Researcher: The target is a Streptomyces monooxygenase, possibly one domain of it. What chemical problem does the site pose?

Modeller: It mixes greasy and charged surface. Target helices present Met67, Phe76, Pro77 and Ile80, with Lys68 and Asp70 close by in sequence. A strand adds Val85, Pro87 and Leu89, interrupted by Arg86. A binder must cover the nonpolar part without stranding the charges.

Researcher: Here are the two starting sequences, the binder being a nanobody. Residues are numbered sequentially along each chain, not by an antibody scheme.

Target: MIVMVNTFTLRPDTTAEQFEALFDKVSDLALDHPGYIDHTFVRDQGDPTRYFNVARWENGEEYQNFMKMDAHTAFFPEVIAITEVRPALYEVELEFDESAA

Starting binder: EVQLVESGGGQVETGGSLRLSCQASGSTDDILVSAWFRQRPGKEREFVATILTNKPKTTYGSSVKGRFTISRDNAKSTVYLQMNSLKPEDTAVYYCYALYPVGQSWGQGTQVTVSS

Folding the sequences together gives this model.
Amino acid sequence: MIVMVNTFTLRPDTTAEQFEALFDKVSDLALDHPGYIDHTFVRDQGDPTRYFNVARWENGEEYQNFMKMDAHTAFFPEVIAITEVRPALYEVELEFDESAA
Amino acid sequence: EVQLVESGGGQVETGGSLRLSCQASGSTDDILVSAWFRQRPGKEREFVATILTNKPKTTYGSSVKGRFTISRDNAKSTVYLQMNSLKPEDTAVYYCYALYPVGQSWGQGTQVTVSS
């Protein structure tokens, strides 16, 4: 299992509503993709121009297949025109399960 | 990692042309989209053009559409920006950009100066 953290910073003329609508369309492509587990899309409370998407994937190969998928790459021009995007891959070091408590 | 190096900047008269080049090295097969951005004096960095790696899909900022053309040569791992009908407002540092699955890269920038 891997964790992808994608940071988005809105460009000056981009509204939150514009980007959130775009992200919703893009994220729909992941929901049925092999290796997708889940994601959490959040907005920074201290800096409302900044968003994070924290996504879990079964492995890096399936994530890279998703990133290369034609339907997904078709959105990239619009995404980079309205936000600065910073992808980062993380390995899981520790995972805690609170449900047993 | 991907490293990007711009070249081709310089000074040109209004109405002139320049061609910028951005040569990529490293894990260049991972690049999904390449782009040009610019930063005009006293302004934030702004979008100029994009090109997808595996499709002839290009997109342009409204201020440059019809005057600038982005292209790529996959054999040379190089992206170009042909700038025609240049105006003083095009004076800026131009940056090459590449996005890949696990990161992004920026070039060092190349200065373009358009004189009256």

Modeller: Both the structures and the verdicts on binding here are computed, not measured.

Researcher: Start with CDR3. After Leu99→Asn + Pro101→Leu, how well does this binder bind?

Modeller: Probably much less well than before. Binder Leu99 rests against target Pro87, and Asn99 has no steady contact. Pro101 touches Met67 and makes a backbone hydrogen bond to Tyr63; Leu101 loses that bond but covers Gln64, Met67 and Lys68. A polar side chain facing Pro87 is a likely cost, though the two changes can't be separated.

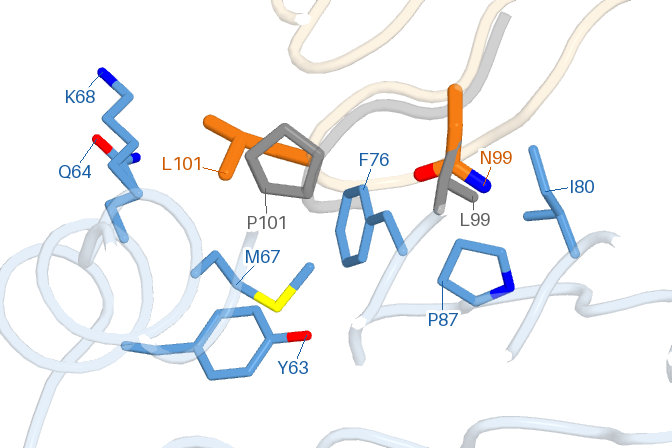
Leu99→Asn + Pro101→Leu near target Tyr63, Met67 and Pro87, with the old side chains gray, the new ones orange and the target's residues blue. Throughout, dashed lines are the polar contacts of just the one model drawn; only those that persist from model to model count as bonds in the text.

Researcher: The starting binder stays the current lead, then. In CDR1, how would you describe the impact of Leu32→Phe on binding?

Modeller: Negligible, most likely. Leu32 sits on target Met67, Lys68 and Phe76. Phe32 keeps Met67 and Phe76 but trades Lys68 for Thr73. Nearby, binder Asp30 gains a salt bridge with Lys68, while Val33 loses Ile80. One nonpolar side chain replaces another, which may be why little changes. The lead stands.

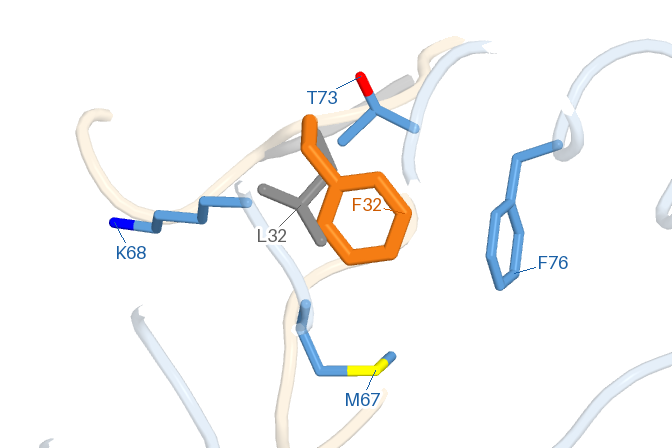
Leu32→Phe beside target Met67, Lys68, Thr73 and Phe76.

Researcher: If the binder carried Leu32→Gln + Val102→Tyr, would its binding to the target get stronger?

Modeller: No, it is predicted to weaken instead. Yet Gln32 keeps all three of Leu32's contacts, and its side chain adds a hydrogen bond to the backbone of Met67. In CDR3, Tyr102 still meets Leu89, as Val102 does. The contacts don't explain the loss; placing a polar group on a greasy patch may contribute. The lead is unchanged.

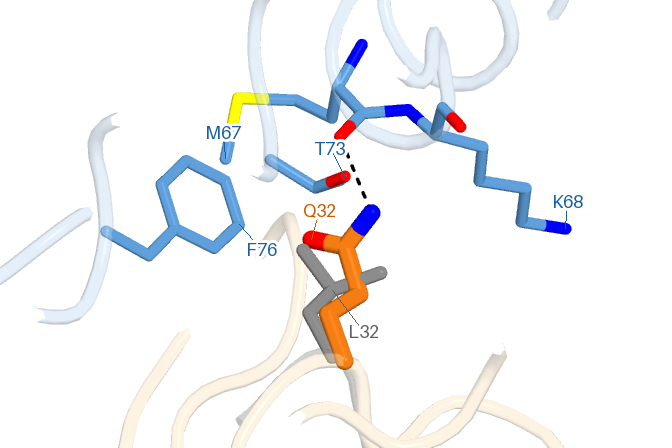
Leu32→Gln beside target Met67, Lys68, Thr73 and Phe76.

Researcher: Which better describes the Gln104→His variant: a stronger binder than the current lead, or a weaker one?

Modeller: Neither; it is expected to bind equivalently. This CDR3 side chain hydrogen-bonds to the backbone of target Val85, and His104 keeps that bond while adding contact with Arg86. One polar side chain stands in for another, plausibly with little net effect. Gln104 stays.

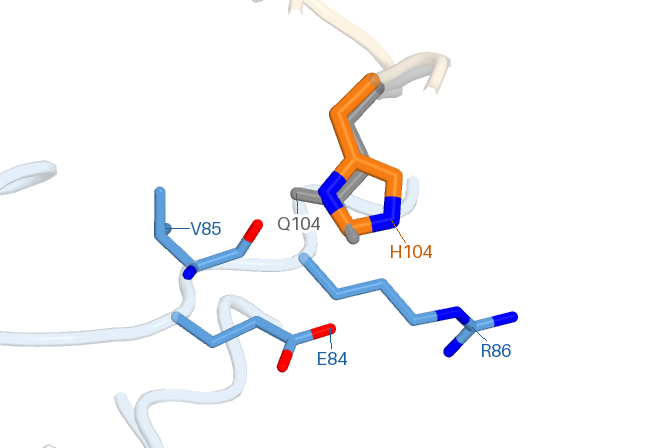
Gln104→His beside target Glu84, Val85 and Arg86.

Researcher: Would you be able to tell me whether Tyr97→Phe damages the interface between this binder and the target?

Modeller: It likely doesn't; the prediction is better binding. Tyr97, in CDR3, lies against target Ile80, and so does Phe97. The change removes only a hydroxyl, so the gain may come from a less polar ring beside a nonpolar neighbour. Phe97 is carried forward in the new current lead.

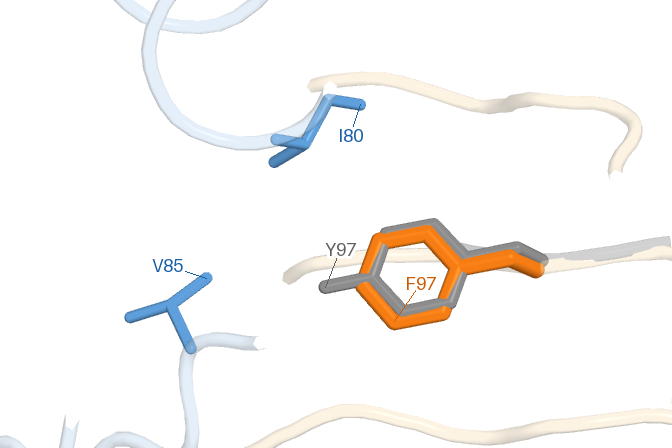
Tyr97→Phe beside target Ile80 and Val85.

Researcher: Does Gly103→Val + Gln104→Phe sacrifice binding strength?

Modeller: Yes, the models suggest strength is sacrificed. Residue 103 stays at the margin of Pro87 either way. In this lead Gln104 lies against Arg86, and Phe104 covers both Arg86 and Pro87. Asp30 gains a salt bridge with Lys68 and Val102 reaches Tyr63, but Pro101 loses its backbone hydrogen bond to Tyr63. That loss may matter, though neither change can be blamed alone. The Phe97 lead stays.

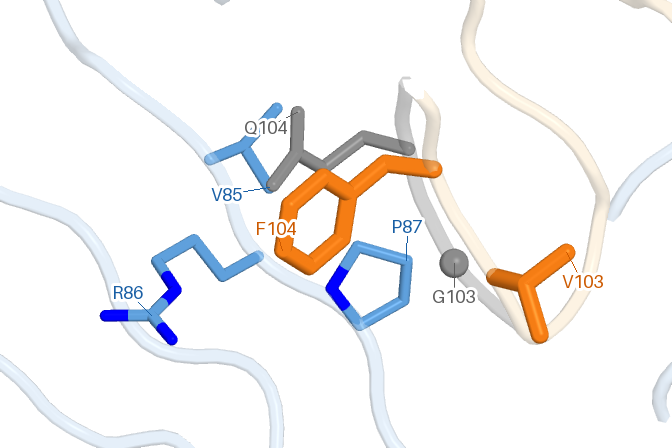
Gly103→Val + Gln104→Phe beside target Val85, Arg86 and Pro87.

Researcher: Now position 101 alone. After Pro101→Val, how well does this binder bind?

Modeller: Probably less well than before. Val101 touches more of the target, adding Tyr63 and Lys68 to Gln64 and Met67, but the backbone hydrogen bond to Tyr63 is gone. Extra contact evidently doesn't make up the difference, and the missing bond is one possible reason. Pro101 is retained.

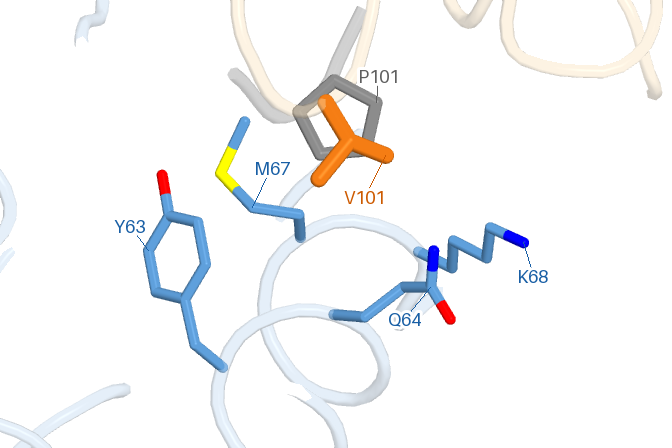
Pro101→Val beside target Tyr63, Gln64, Met67 and Lys68.

Researcher: How would you describe the impact of Leu32→Asp + Leu52→Arg on binding?

Modeller: Strongly negative, most likely. Asp32 forms a salt bridge with Lys68 but drops Met67. In CDR2, Leu52 covers Thr73 and Pro77; Arg52 pairs with Asp70, hydrogen-bonds to Thr73 and touches Ala74 and Pro77. The new charge pairs apparently don't repay putting charge where two leucines met a largely nonpolar surface. The pair can't be split, and the lead holds.

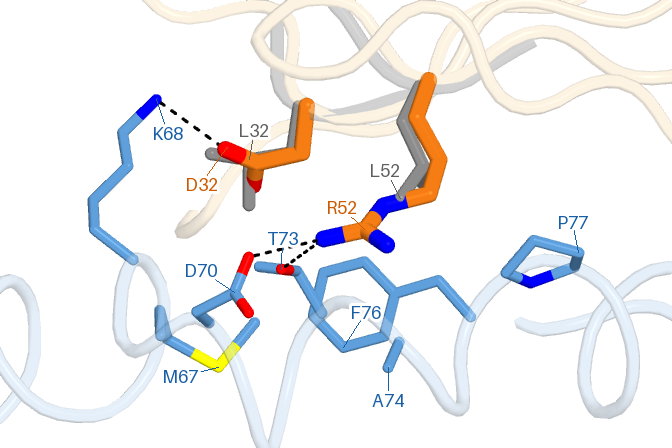
Leu32→Asp + Leu52→Arg near target Lys68, Asp70, Thr73 and Pro77.

Researcher: If the binder carried Lys57→Phe, would its binding to the target get stronger?

Modeller: No, binding is predicted to stay about the same. Lys57, in CDR2, uses its side chain to hydrogen-bond to the backbone of target Ala74. Phe57 gives that up and rests on Pro77 instead. A polar contact is exchanged for a nonpolar one, and the two may roughly cancel. Lys57 remains.

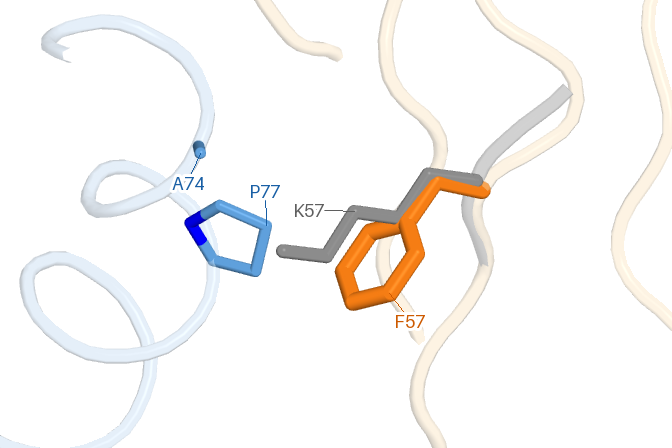
Lys57→Phe beside target Ala74 and Pro77.

Researcher: Which better describes the Val33→Ala + Gln104→Glu variant: a stronger binder than the current lead, or a weaker one?

Modeller: A stronger binder, by prediction. In CDR1, Ala33 keeps Phe76 but loses Ile80, which framework Phe47 now touches. Glu104 stays against Arg86 and adds a salt bridge to it. Leu99 also gains Phe76, while Lys55 loses some contact with Asp70. Opposite charges at Arg86 offer a likely reason, but the shares of the two changes are unknown. Both join the current lead.

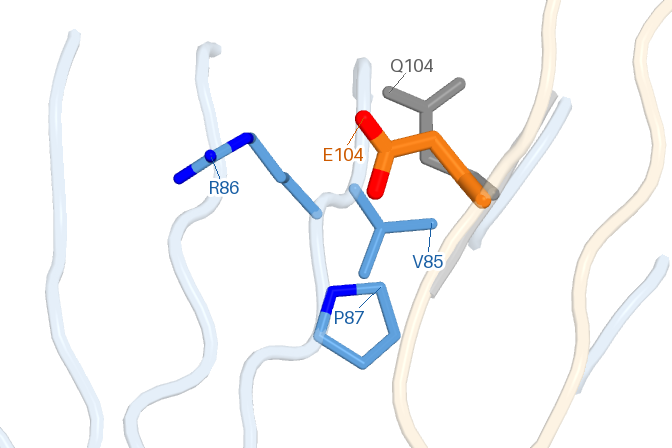
Gln104→Glu beside target Val85, Arg86 and Pro87.

Researcher: Would you be able to tell me whether Ala35→Met + Thr59→Met damages the interface between this binder and the target?

Modeller: Yes, binding likely suffers badly. Ala35 lies at the fringe of Ile80, and Thr59 at the fringe of Pro77 and Ala81. Neither methionine can be placed reliably in the model, so its contacts are uncertain. Both side chains are larger than those they replace, and crowding is a possible cause. The lead keeps Ala35 and Thr59.

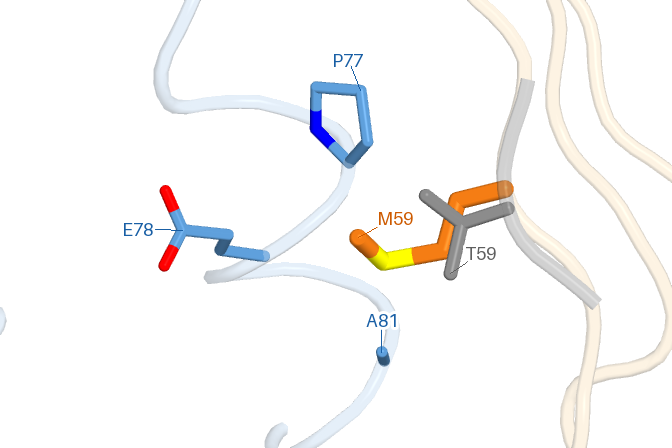
Thr59→Met beside target Pro77, Glu78 and Ala81.

Researcher: Back to CDR1. Does Leu32→Pro sacrifice binding strength?

Modeller: Yes, a great deal of it, according to the prediction. Pro32 keeps Phe76 and meets Thr73, but loses Met67 and Lys68. Asp30 gains a salt bridge with Lys68 and Leu99 reaches Ile80, without rescuing the variant. Proline's smaller side chain probably covers less of the patch. Leu32 stays.

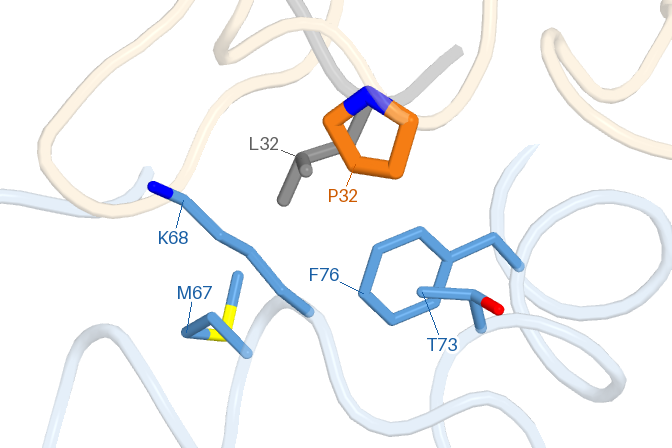
Leu32→Pro beside target Met67, Lys68, Thr73 and Phe76.

Researcher: After Thr50→Trp, how well does this binder bind?

Modeller: Probably far less well than before. Thr50, in CDR2, sits against target Pro77. The model gives no dependable position for Trp50, so its contacts can't be read. Tryptophan is much bulkier than threonine, and lack of room is a reasonable guess. Thr50 is kept.

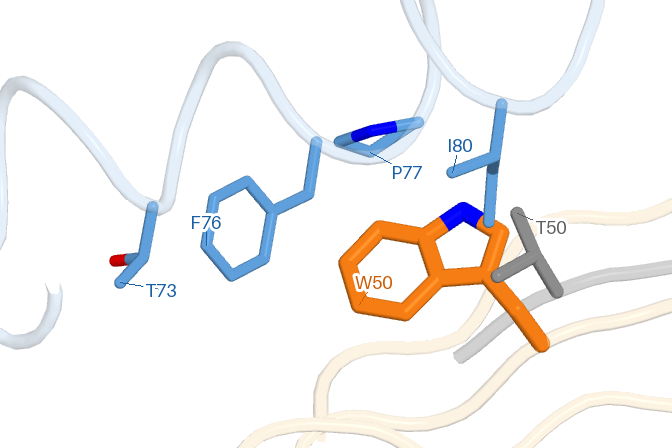
Thr50→Trp near target Thr73, Phe76, Pro77 and Ile80.

Researcher: How would you describe the impact of Phe97→Tyr + Leu99→Arg on binding?

Modeller: Negative, most likely, and by a wide margin. Tyr97 still meets Ile80. Leu99 covers Phe76, Val85 and Pro87, whereas Arg99 makes only marginal contacts. Framework Arg45 loses its salt bridge with Glu84, and Pro101 its backbone hydrogen bond to Tyr63. A charged side chain in a nonpolar spot is a likely problem, though Tyr97 may contribute. The lead keeps Phe97 and Leu99.

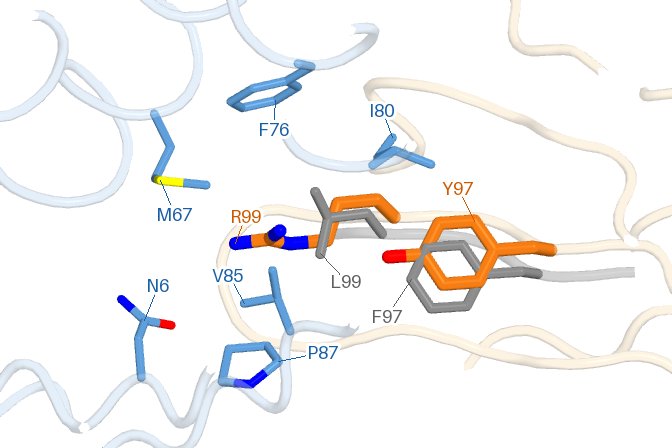
Phe97→Tyr + Leu99→Arg near target Phe76, Ile80, Val85 and Pro87.

Researcher: If the binder carried Tyr100→Leu + Gly103→Asn, would its binding to the target get stronger?

Modeller: Yes, it is predicted to get stronger. Both CDR3 positions are peripheral before and after: residue 100 grazes Met67 and Pro87, residue 103 only Pro87. The one other difference is that Leu99 loses Val85. These contacts don't explain the gain, or show which change brings it. Leu100 and Asn103 enter the current lead together.

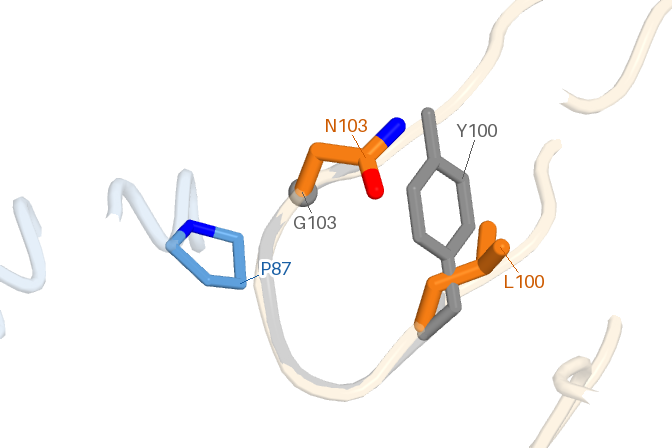
Tyr100→Leu + Gly103→Asn beside target Pro87.

Researcher: Which better describes the Asn54→Arg variant: a stronger binder than the current lead, or a weaker one?

Modeller: Neither; the two are predicted to bind equivalently. Asn54, in CDR2, has no steady contact with the target. Arg54 forms a salt bridge with Asp70, but Lys57 loses its hydrogen bond to the backbone of Ala74. The gain and loss may offset each other. Asn54 stays.

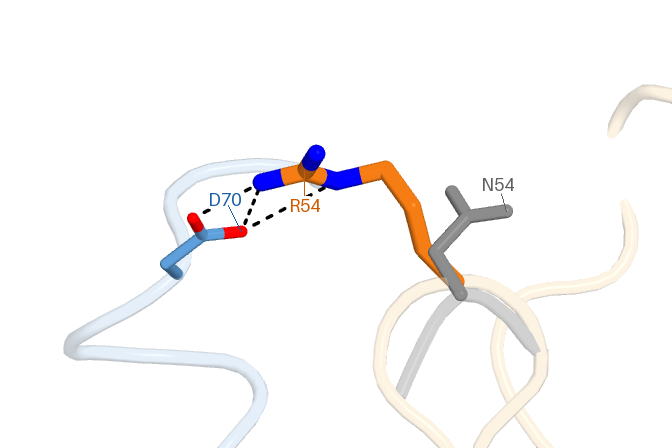
Asn54→Arg beside target Asp70.

Researcher: Which design is the overall best, and how does it compare with the start?

Modeller: The lead that kept Asn54. It carries Val33→Ala, Tyr97→Phe, Tyr100→Leu, Gly103→Asn and Gln104→Glu, and is predicted to bind far better than the starting binder.

Final binder: EVQLVESGGGQVETGGSLRLSCQASGSTDDILASAWFRQRPGKEREFVATILTNKPKTTYGSSVKGRFTISRDNAKSTVYLQMNSLKPEDTAVYYCFALLPVNESWGQGTQVTVSS

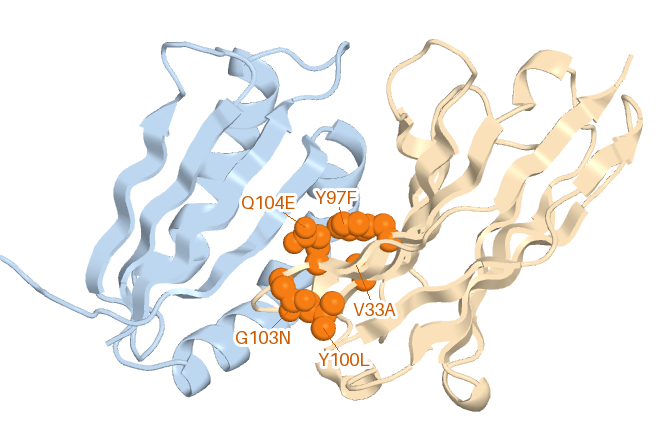
The whole final complex, with the target pale blue, the binder pale orange and the side chains that differ from the start shown as orange spheres.

Researcher: So what does this target want from a binder?

Modeller: The predictions favor a nonpolar core with charges at selected points. At binder position 32, Leu or Phe suits Met67 and Phe76; Pro does badly alone, and Gln and Asp appear only in weaker paired variants. Leu99 covers Phe76, Ile80 and Pro87, and both variants with a polar or charged replacement there fall far behind, each with a second change. Phe97 is favored over Tyr against Ile80. Leu52 fits beside Thr73, Phe76 and Pro77, though Arg there was seen only with Asp32.

Researcher: And the charged and polar positions?

Modeller: Lys55 pairs with Asp70, Arg45 with Glu84, and Glu104 with Arg86. The last arrived with Ala33, so its own benefit is likely but unproven. His104 merely matches Gln104. Extra charge isn't automatically useful: Arg54 also pairs with Asp70, with no predicted gain.

Researcher: What should a designer avoid?

Modeller: Avoid Trp at position 50, and be wary of enlarging 35 and 59, which were changed only together. Keep Pro101: Val is worse alone, and Leu appears in a much weaker pair. Its hydrogen bond to Tyr63 isn't a full explanation, because the final model lacks it too. Lys57 tolerates Phe. Leu100 and Asn103 are favored as a pair, for reasons the contacts leave open.